The target was a DUF3558 domain-containing protein from Rhodococcus triatomae. Its binding site lay across a set of β-strands, bordered by loops and helices.

Target sequence: MRAWGIVASTCAAVLVSGCSAGGQEGNSPFASPSSTSEIRKPRLTDLSARPDVIFDPCMDIPDDALRAAGLEPSTRSFEDVSSSDRTFLICAYRPGPRGMYVNIGSSNSTYDEYVAKESESELHEYDIDGRRAVTKHVGSRGGNCILTVETSYGTLGVTRDLFDSELPREQSCDGIDDMARIFLSHLPEGA

The starting design, a 63-residue minibinder: MTLLELFTRYFKKQLKKAGKIKKNSPEFRQLFLMAVAIFQFIFPESEKDLDEMYEFYDEFVKE

Predicted structure:
Amino acid sequence: MRAWGIVASTCAAVLVSGCSAGGQEGNSPFASPSSTSEIRKPRLTDLSARPDVIFDPCMDIPDDALRAAGLEPSTRSFEDVSSSDRTFLICAYRPGPRGMYVNIGSSNSTYDEYVAKESESELHEYDIDGRRAVTKHVGSRGGNCILTVETSYGTLGVTRDLFDSELPREQSCDGIDDMARIFLSHLPEGA
Amino acid sequence: MTLLELFTRYFKKQLKKAGKIKKNSPEFRQLFLMAVAIFQFIFPESEKDLDEMYEFYDEFVKE
């Protein structure tokens, strides 16, 4: 399927450079439409034997779902990180130009790998829609909350920043699971 | 290369990409916090480096 490979390459390259400079969604010379019945190539891959990251938080969340989560789609920013043995598709959104970032990360790093590297004193593990999940408070000067949820290919992470600690630290994770449920509802079947 | 060195290179690249952002402005701080949050997800072990990341921020905004 040579044509779809070109589409994936073109979209990733153009969107990464164009999106960081400003909203590319409007009139992109878009690549060929993907087939919904076939596995399309992810924007980024790695050299590992891990599954490909099949959910793209920048491309696979509809605008109305982003707005329902309180985020403005036009603030989309590609923040991907990759290495030889891991893939992280990361998208940052804000509720508006002065709002705090919410990062949505999709990775083939596993839930068990994530938990094994975390400090036990700050972890709170629970269940979201039948998936293992964990929250952690991050930062000594205010509070980010990181929610990490198990997927079939690895993990989905949602981070929210409480700039200047306007809320007590113990409230920094309030509502993050409701936000994550919106994103999780857009995972491919079986993910 | 240490994780702190990788973080500071990434953050400085993001500042350059964003254009003219006034040091210690809300936008400047938001980019720093975004970078910290991303690194905490990618490298959970980077929690040990948090104090150094904040020290870097304090020194960088005073220049």

All structures and outcomes described here were computed, and none was measured.

At the start, the binder's second helix lay against the strands, with F41 and I42 meeting target F88. Its third helix ran past target V138, G139 and R141, and its first helix reached target E79 through Y10. Each trial was compared with the working design, the best obtained up to that point.

## Trial 1: L50→F

Given L50→F, the model expected diminished binding. In the binder's third helix, L50 had rested against target V138 and G139. Phenylalanine found no stable contact, and the salt bridge from binder E47 to target K136 disappeared. The rigid ring probably fitted this spot less well, and leucine was retained.

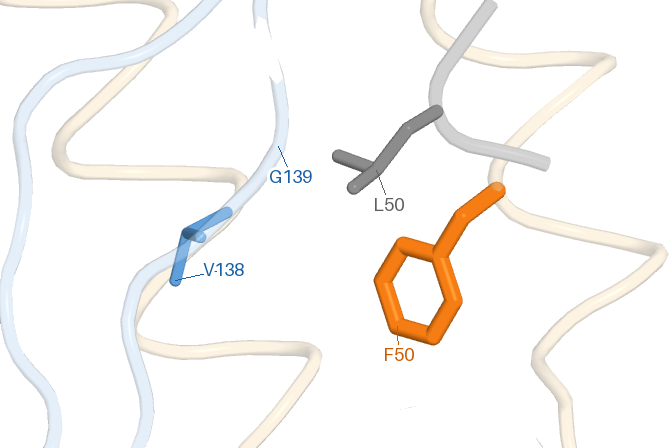
L50→F beside target V138 and G139, with the old side chain gray, the new one orange and target residues blue. The close-ups each come from a single predicted structure, whose polar contacts are dashed; the discussion ignores those that don't recur across predictions.

## Trial 2: L33→F and M34→L

If L33→F and M34→L were made, binding was predicted to be far better. Both lay in the second helix. F33 kept the leucine's contacts with target D161 and F163, reached target Y101 and made a backbone hydrogen bond to target N103. Position 34 exchanged target E79 and Y101 for A92.

The binder shifted, bringing its P26 against target P97, its E27 into a salt bridge with target R94, and its R29 into a hydrogen bond with target Y101. A phenyl ring plausibly suited the two aromatic neighbours, although neither mutation could be credited alone. Both entered the working design.

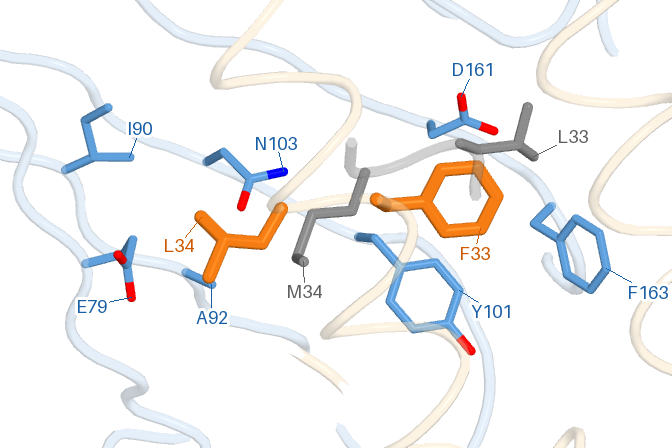
L33→F and M34→L with target E79, I90, A92, Y101, N103, D161 and F163.

## Trial 3: Y10→L and I38→M

The binder with Y10→L and I38→M was predicted to fall far short of the working design. Y10 in the first helix had only grazed target E79, and leucine made no lasting contact. In the second helix, M38 met target E79 and I90 as isoleucine had. The binder nevertheless moved, losing the new contacts of its P26, E27 and R29. That movement may explain the result, and the pair was discarded.

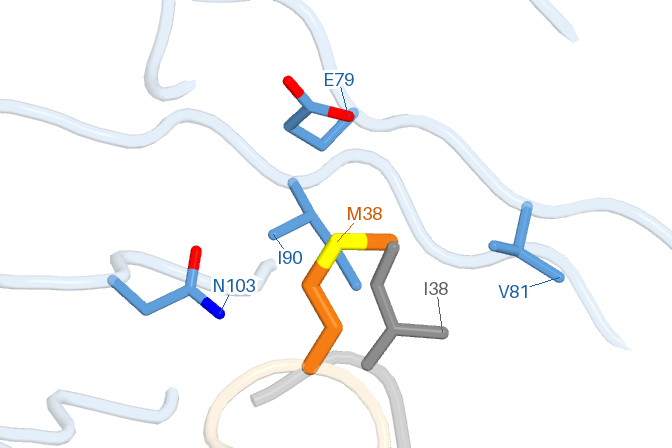
I38→M with target E79, V81, I90 and N103.

## Trial 4: F41→R and I42→N

Under F41→R and I42→N, the modelled interface became far weaker. At the end of the second helix, F41 had occupied a largely nonpolar patch that included target F88, I90, G105, I146 and G157, while I42 covered target V81 and F88. The mutant could not be placed reliably on the target. Charged and polar groups are costly to bury, so they probably suited this surface poorly. Neither was kept.

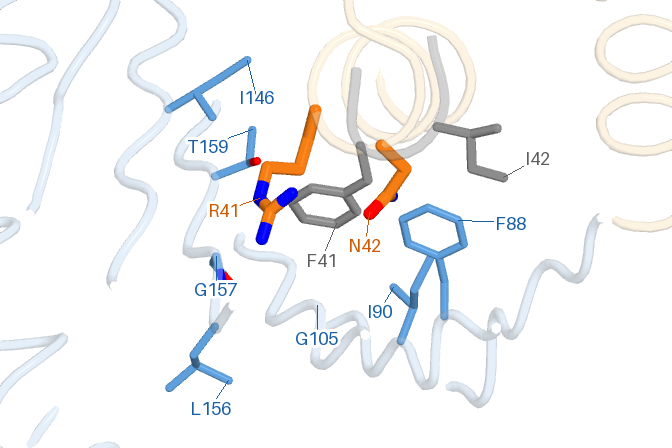
F41→R and I42→N with target F88, I90, G105, I146, L156, G157 and T159.

## Trial 5: L50→Y

The prediction for L50→Y placed it far below the working design. L50 now touched target V138 and N144, whereas tyrosine reached only V138. Binder Q40 also lost its hydrogen bond to target N144. Together with trial 1, this suggested that the position accommodated leucine better than an aromatic ring, and L50 stayed.

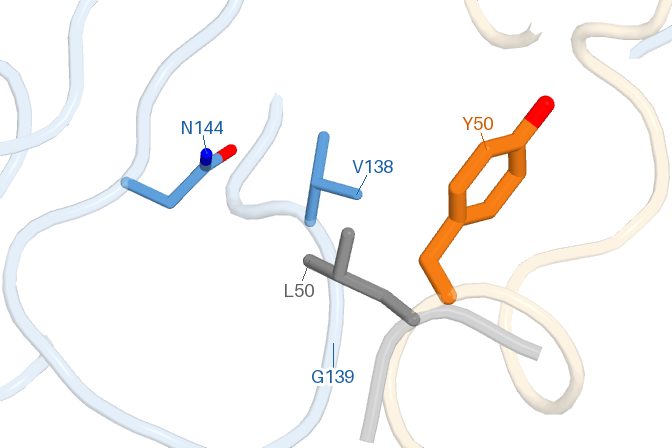
L50→Y with target V138, G139 and N144.

## Trial 6: Q40→Y

Carrying Q40→Y, the binder was expected to attach much less firmly. This second-helix glutamine had hydrogen-bonded to target N144. Tyrosine instead bonded to target Y114 and E118 and, through its backbone, to K117, while also touching target I146. Elsewhere, however, binder K17 lost its salt bridge to target E79, and binder P26 and R29 lost contacts. The local gains apparently did not repay those losses, so glutamine was retained.

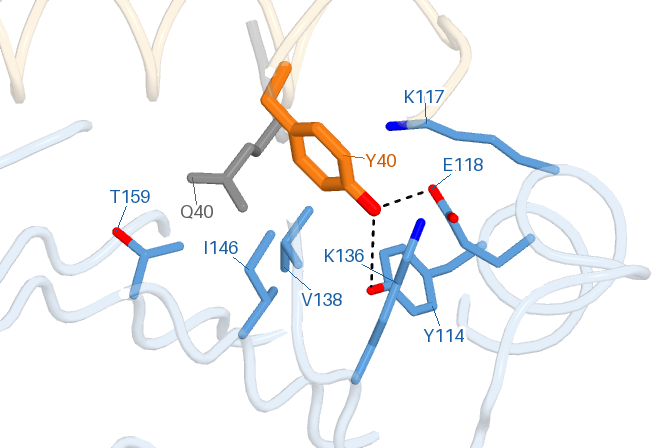
Q40→Y with target Y114, K117, E118, K136, V138, I146 and T159.

## Trial 7: T2→S

Given T2→S, the model expected greatly diminished binding. Neither residue made a stable target contact from this loop at the binder's N terminus. Binder R29 lost its hydrogen bond to target Y101, and binder I38 left target I90, but the contacts did not explain how so small a change had this effect. T2 was kept.

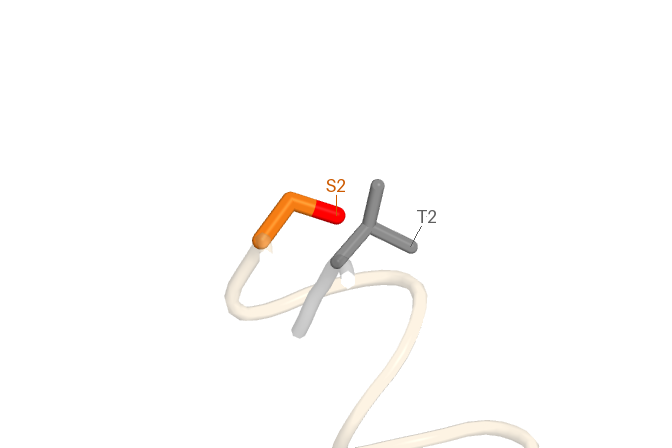
T2→S, with no target residue near enough to be drawn.

## Trial 8: Y54→L

If Y54→L was made, predicted binding was far poorer. From the third helix, Y54 had lain against target R141 and hydrogen-bonded to target D161. Leucine did neither, and the binder shifted, losing contacts at its P26, E27 and R29. Tyrosine offers a flat ring for arginine and a hydroxyl for aspartate, a combination that probably mattered here, and it was retained.

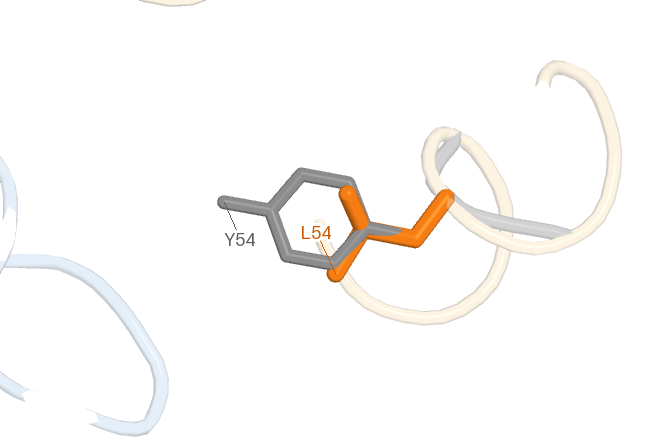
Y54→L, with the old binder superimposed on the new pose and no target residue near enough to be drawn.

## Trial 9: D51→N and Y54→L

The binder with D51→N and Y54→L greatly underperformed the working design in the prediction. D51, also in the third helix, had touched target G139 and hydrogen-bonded to both the backbone and side chain of target S140. Asparagine held none of these contacts, although L54 did reach target R141 in the shifted complex. Because Y54→L was already damaging alone, the effect of D51→N remained uncertain. Both were discarded.

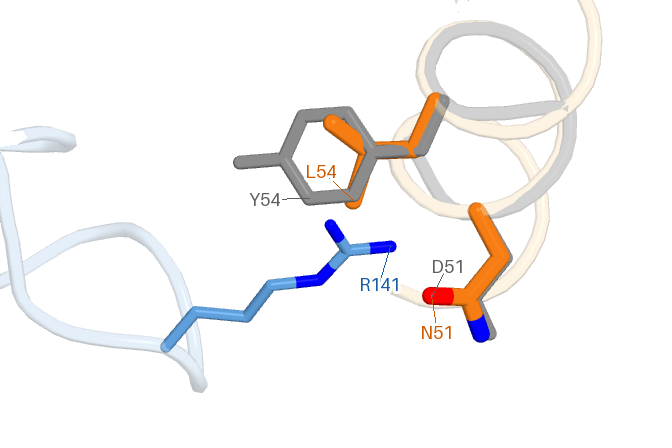
D51→N and Y54→L near target R141, with the old binder superimposed on the new pose.

## Trial 10: E55→D

Under E55→D, the computed interface became much weaker. The mutation shortened a third-helix side chain while preserving its charge, and both versions only brushed target R141. Binder F41 lost its contact with target N103, but the contacts offered no clear reason for so large a decline. E55 stayed.

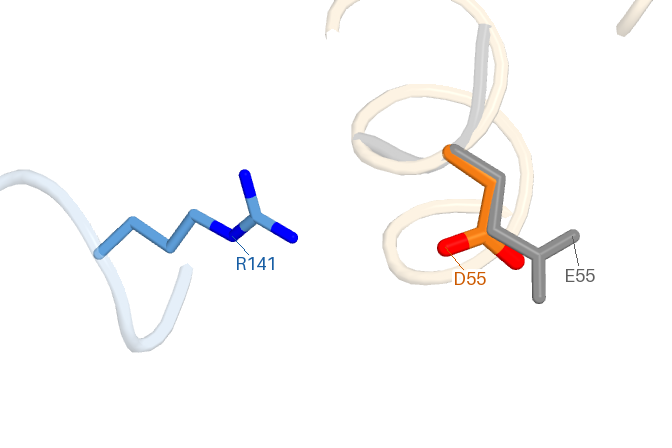
E55→D near target R141, with the old binder superimposed on the new pose.

## Trial 11: Q14→L

Modelling of Q14→L placed it far below the working design. Q14 in the first helix had lightly touched target E79, and leucine had no consistent partner. The binder repositioned, with its F7 and F11 meeting target V7 and W4, while its K17 lost the salt bridge to target E79. A more hydrophobic first helix may have encouraged this alternative placement. The mutation was dropped.

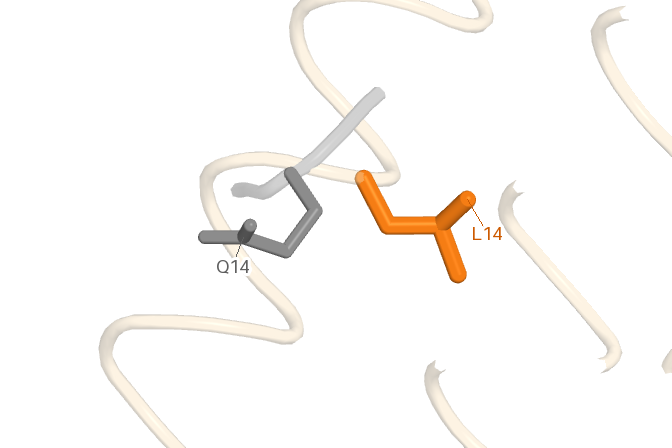
Q14→L, with the old binder overlaid on the new pose and no target residue close enough to show.

## Trial 12: R29→M and F33→Y

Carrying R29→M and F33→Y, the binder was predicted to attach far less firmly. In the second helix, R29 had hydrogen-bonded to target Y101 and formed a salt bridge with target D164, interactions that methionine did not replace. Y33 lost the phenylalanine's contacts with target Y101, N103 and D161. The binder shifted, and both new residues touched only target F163. Either the missing polar group or the added hydroxyl could have been responsible, and neither mutation was kept.

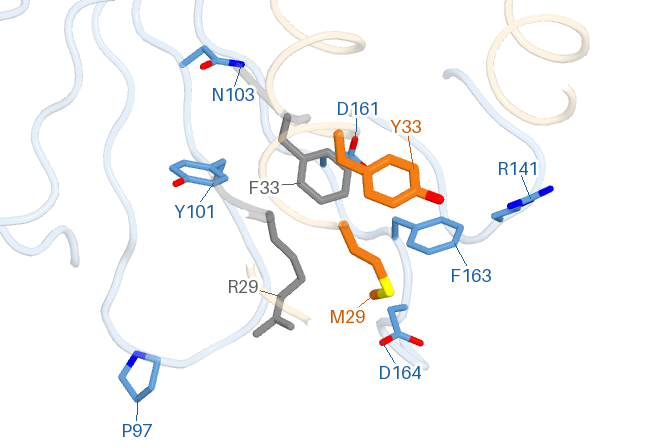
R29→M and F33→Y with target P97, Y101, N103, R141, D161, F163 and D164.

## Trial 13: Y54→Q

Given Y54→Q, the model expected sharply diminished binding. Glutamine held neither target R141 nor D161, and the binder again moved, losing contacts at its P26, E27 and R29. Since both a polar and an aliphatic replacement had fared poorly, the position seemed to depend on tyrosine's shape and reach. Y54 remained.

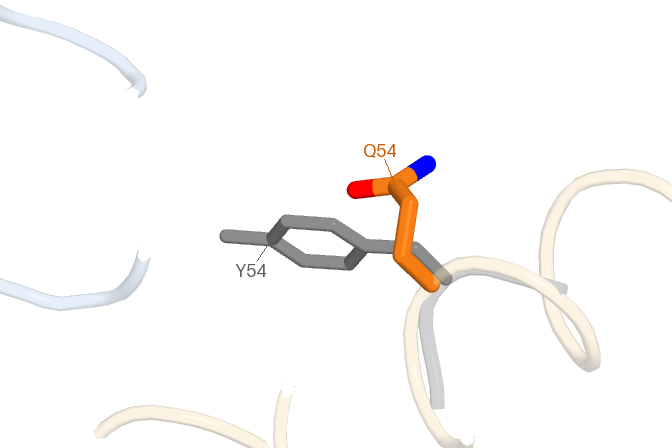
Y54→Q, with the old binder overlaid on the new pose and no target residue close enough to show.

## Trial 14: F33→Q

If F33→Q was made, binding was predicted to be much poorer. Glutamine still touched target D161 and F163 and added a hydrogen bond to the latter's backbone. It lost target Y101 and N103, however, and the binder shifted. The new bond apparently could not replace a ring that engaged both aromatic neighbours, so F33 was retained.

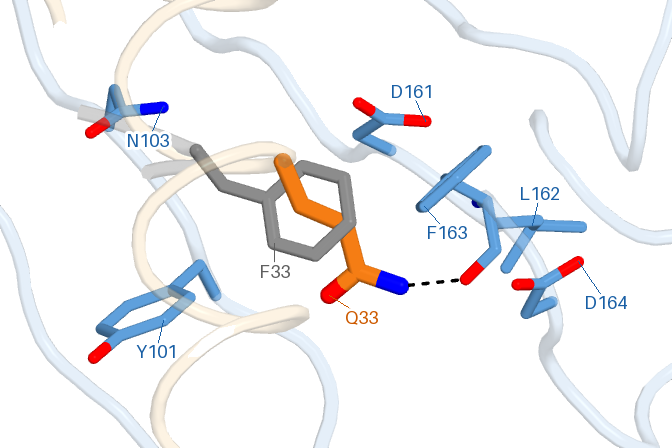
F33→Q with target Y101, N103, D161, L162, F163 and D164.

## Trial 15: R29→Q

The binder with R29→Q was predicted to outbind the working design. Glutamine preserved the packing against target Y101 and F163 and the hydrogen bond to Y101, and it replaced the salt bridge to target D164 with a hydrogen bond. Binder N24 gained a backbone hydrogen bond to target R98. Binder Y54 reached target F163 but lost its bond to D161, and binder F41 left target N103.

Position 29 thus appeared to need no positive charge if a shorter side chain could bond to the same partners. The mutation joined the working design.

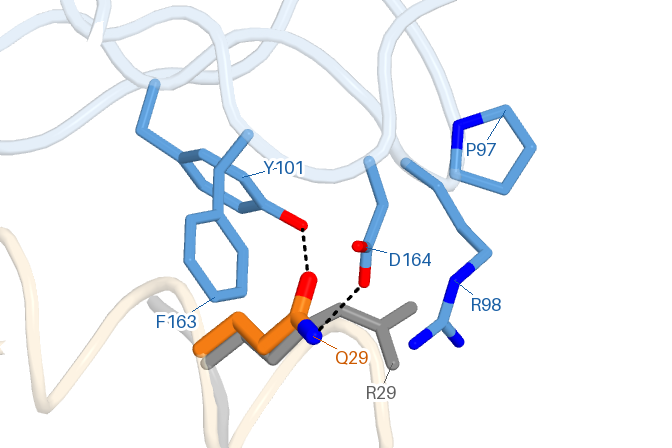
R29→Q with target P97, R98, Y101, F163 and D164.

## Trial 16: Y10→I and Q30→V

Under Y10→I and Q30→V, the predicted interface became far weaker. Q30 in the second helix had hydrogen-bonded to target R94 and to the backbone of target T75 and A92. Valine still touched target R94 and Y101, but its side chain could make no such bonds. Position 10 lost its slight contact with target E79, and the binder shifted. The missing hydrogen bonds were a plausible cause, although Y10→I may have contributed. Both mutations were discarded.

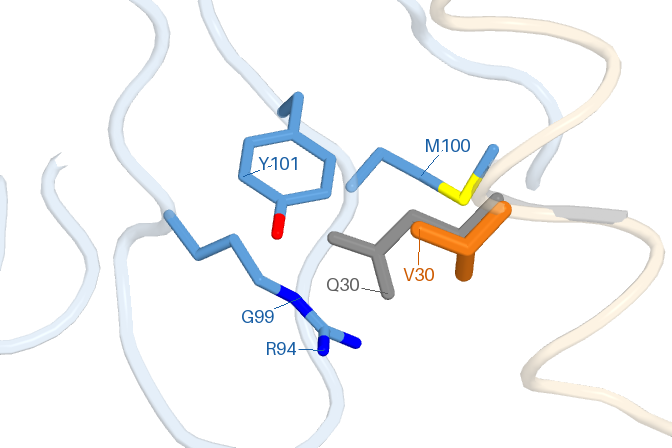
Q30→V with target R94, G99, M100 and Y101, the old binder superimposed on the new pose.

## The resulting design and the target's preferences

The best design came from trial 15. It carried R29→Q, L33→F and M34→L and was predicted to bind far better than the starting design, with a confidently modelled interface.

Final sequence: MTLLELFTRYFKKQLKKAGKIKKNSPEFQQLFFLAVAIFQFIFPESEKDLDEMYEFYDEFVKE

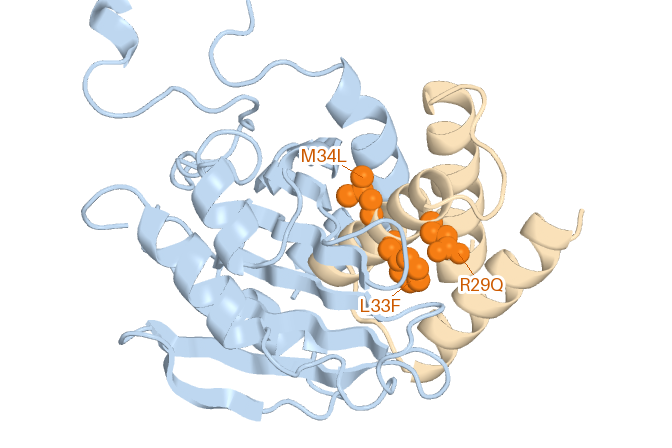
The whole final complex, with the target pale blue, the binder pale orange and side chains that differ from the start as orange spheres.

The predictions favoured a helix that laid nonpolar side chains across the target's strands. Binder L34, A37, I38, F41 and I42 formed this face, with F41 on the patch around target F88, I90 and I146, while binder F33 engaged target Y101 and F163. Beside it, they favoured hydrogen-bonding glutamines at binder positions 29 and 30. Along the third helix, leucine at 50 suited target V138, tyrosine at 54 suited target R141, and D51 bonded to target S140. Salt bridges joined binder K17, E27 and D58 to target E79, R94 and R141, respectively.

The predictions disfavoured a charged and polar pair at binder positions 41 and 42, aromatic rings at 50, tyrosine at 40, and removal of the ring at 33 or 54. New local contacts were no assurance of improvement when the binder lost its hold near target R94, P97 and Y101. Even positions with little or no contact, such as binder T2, Q14 and E55, could not be assumed free to change.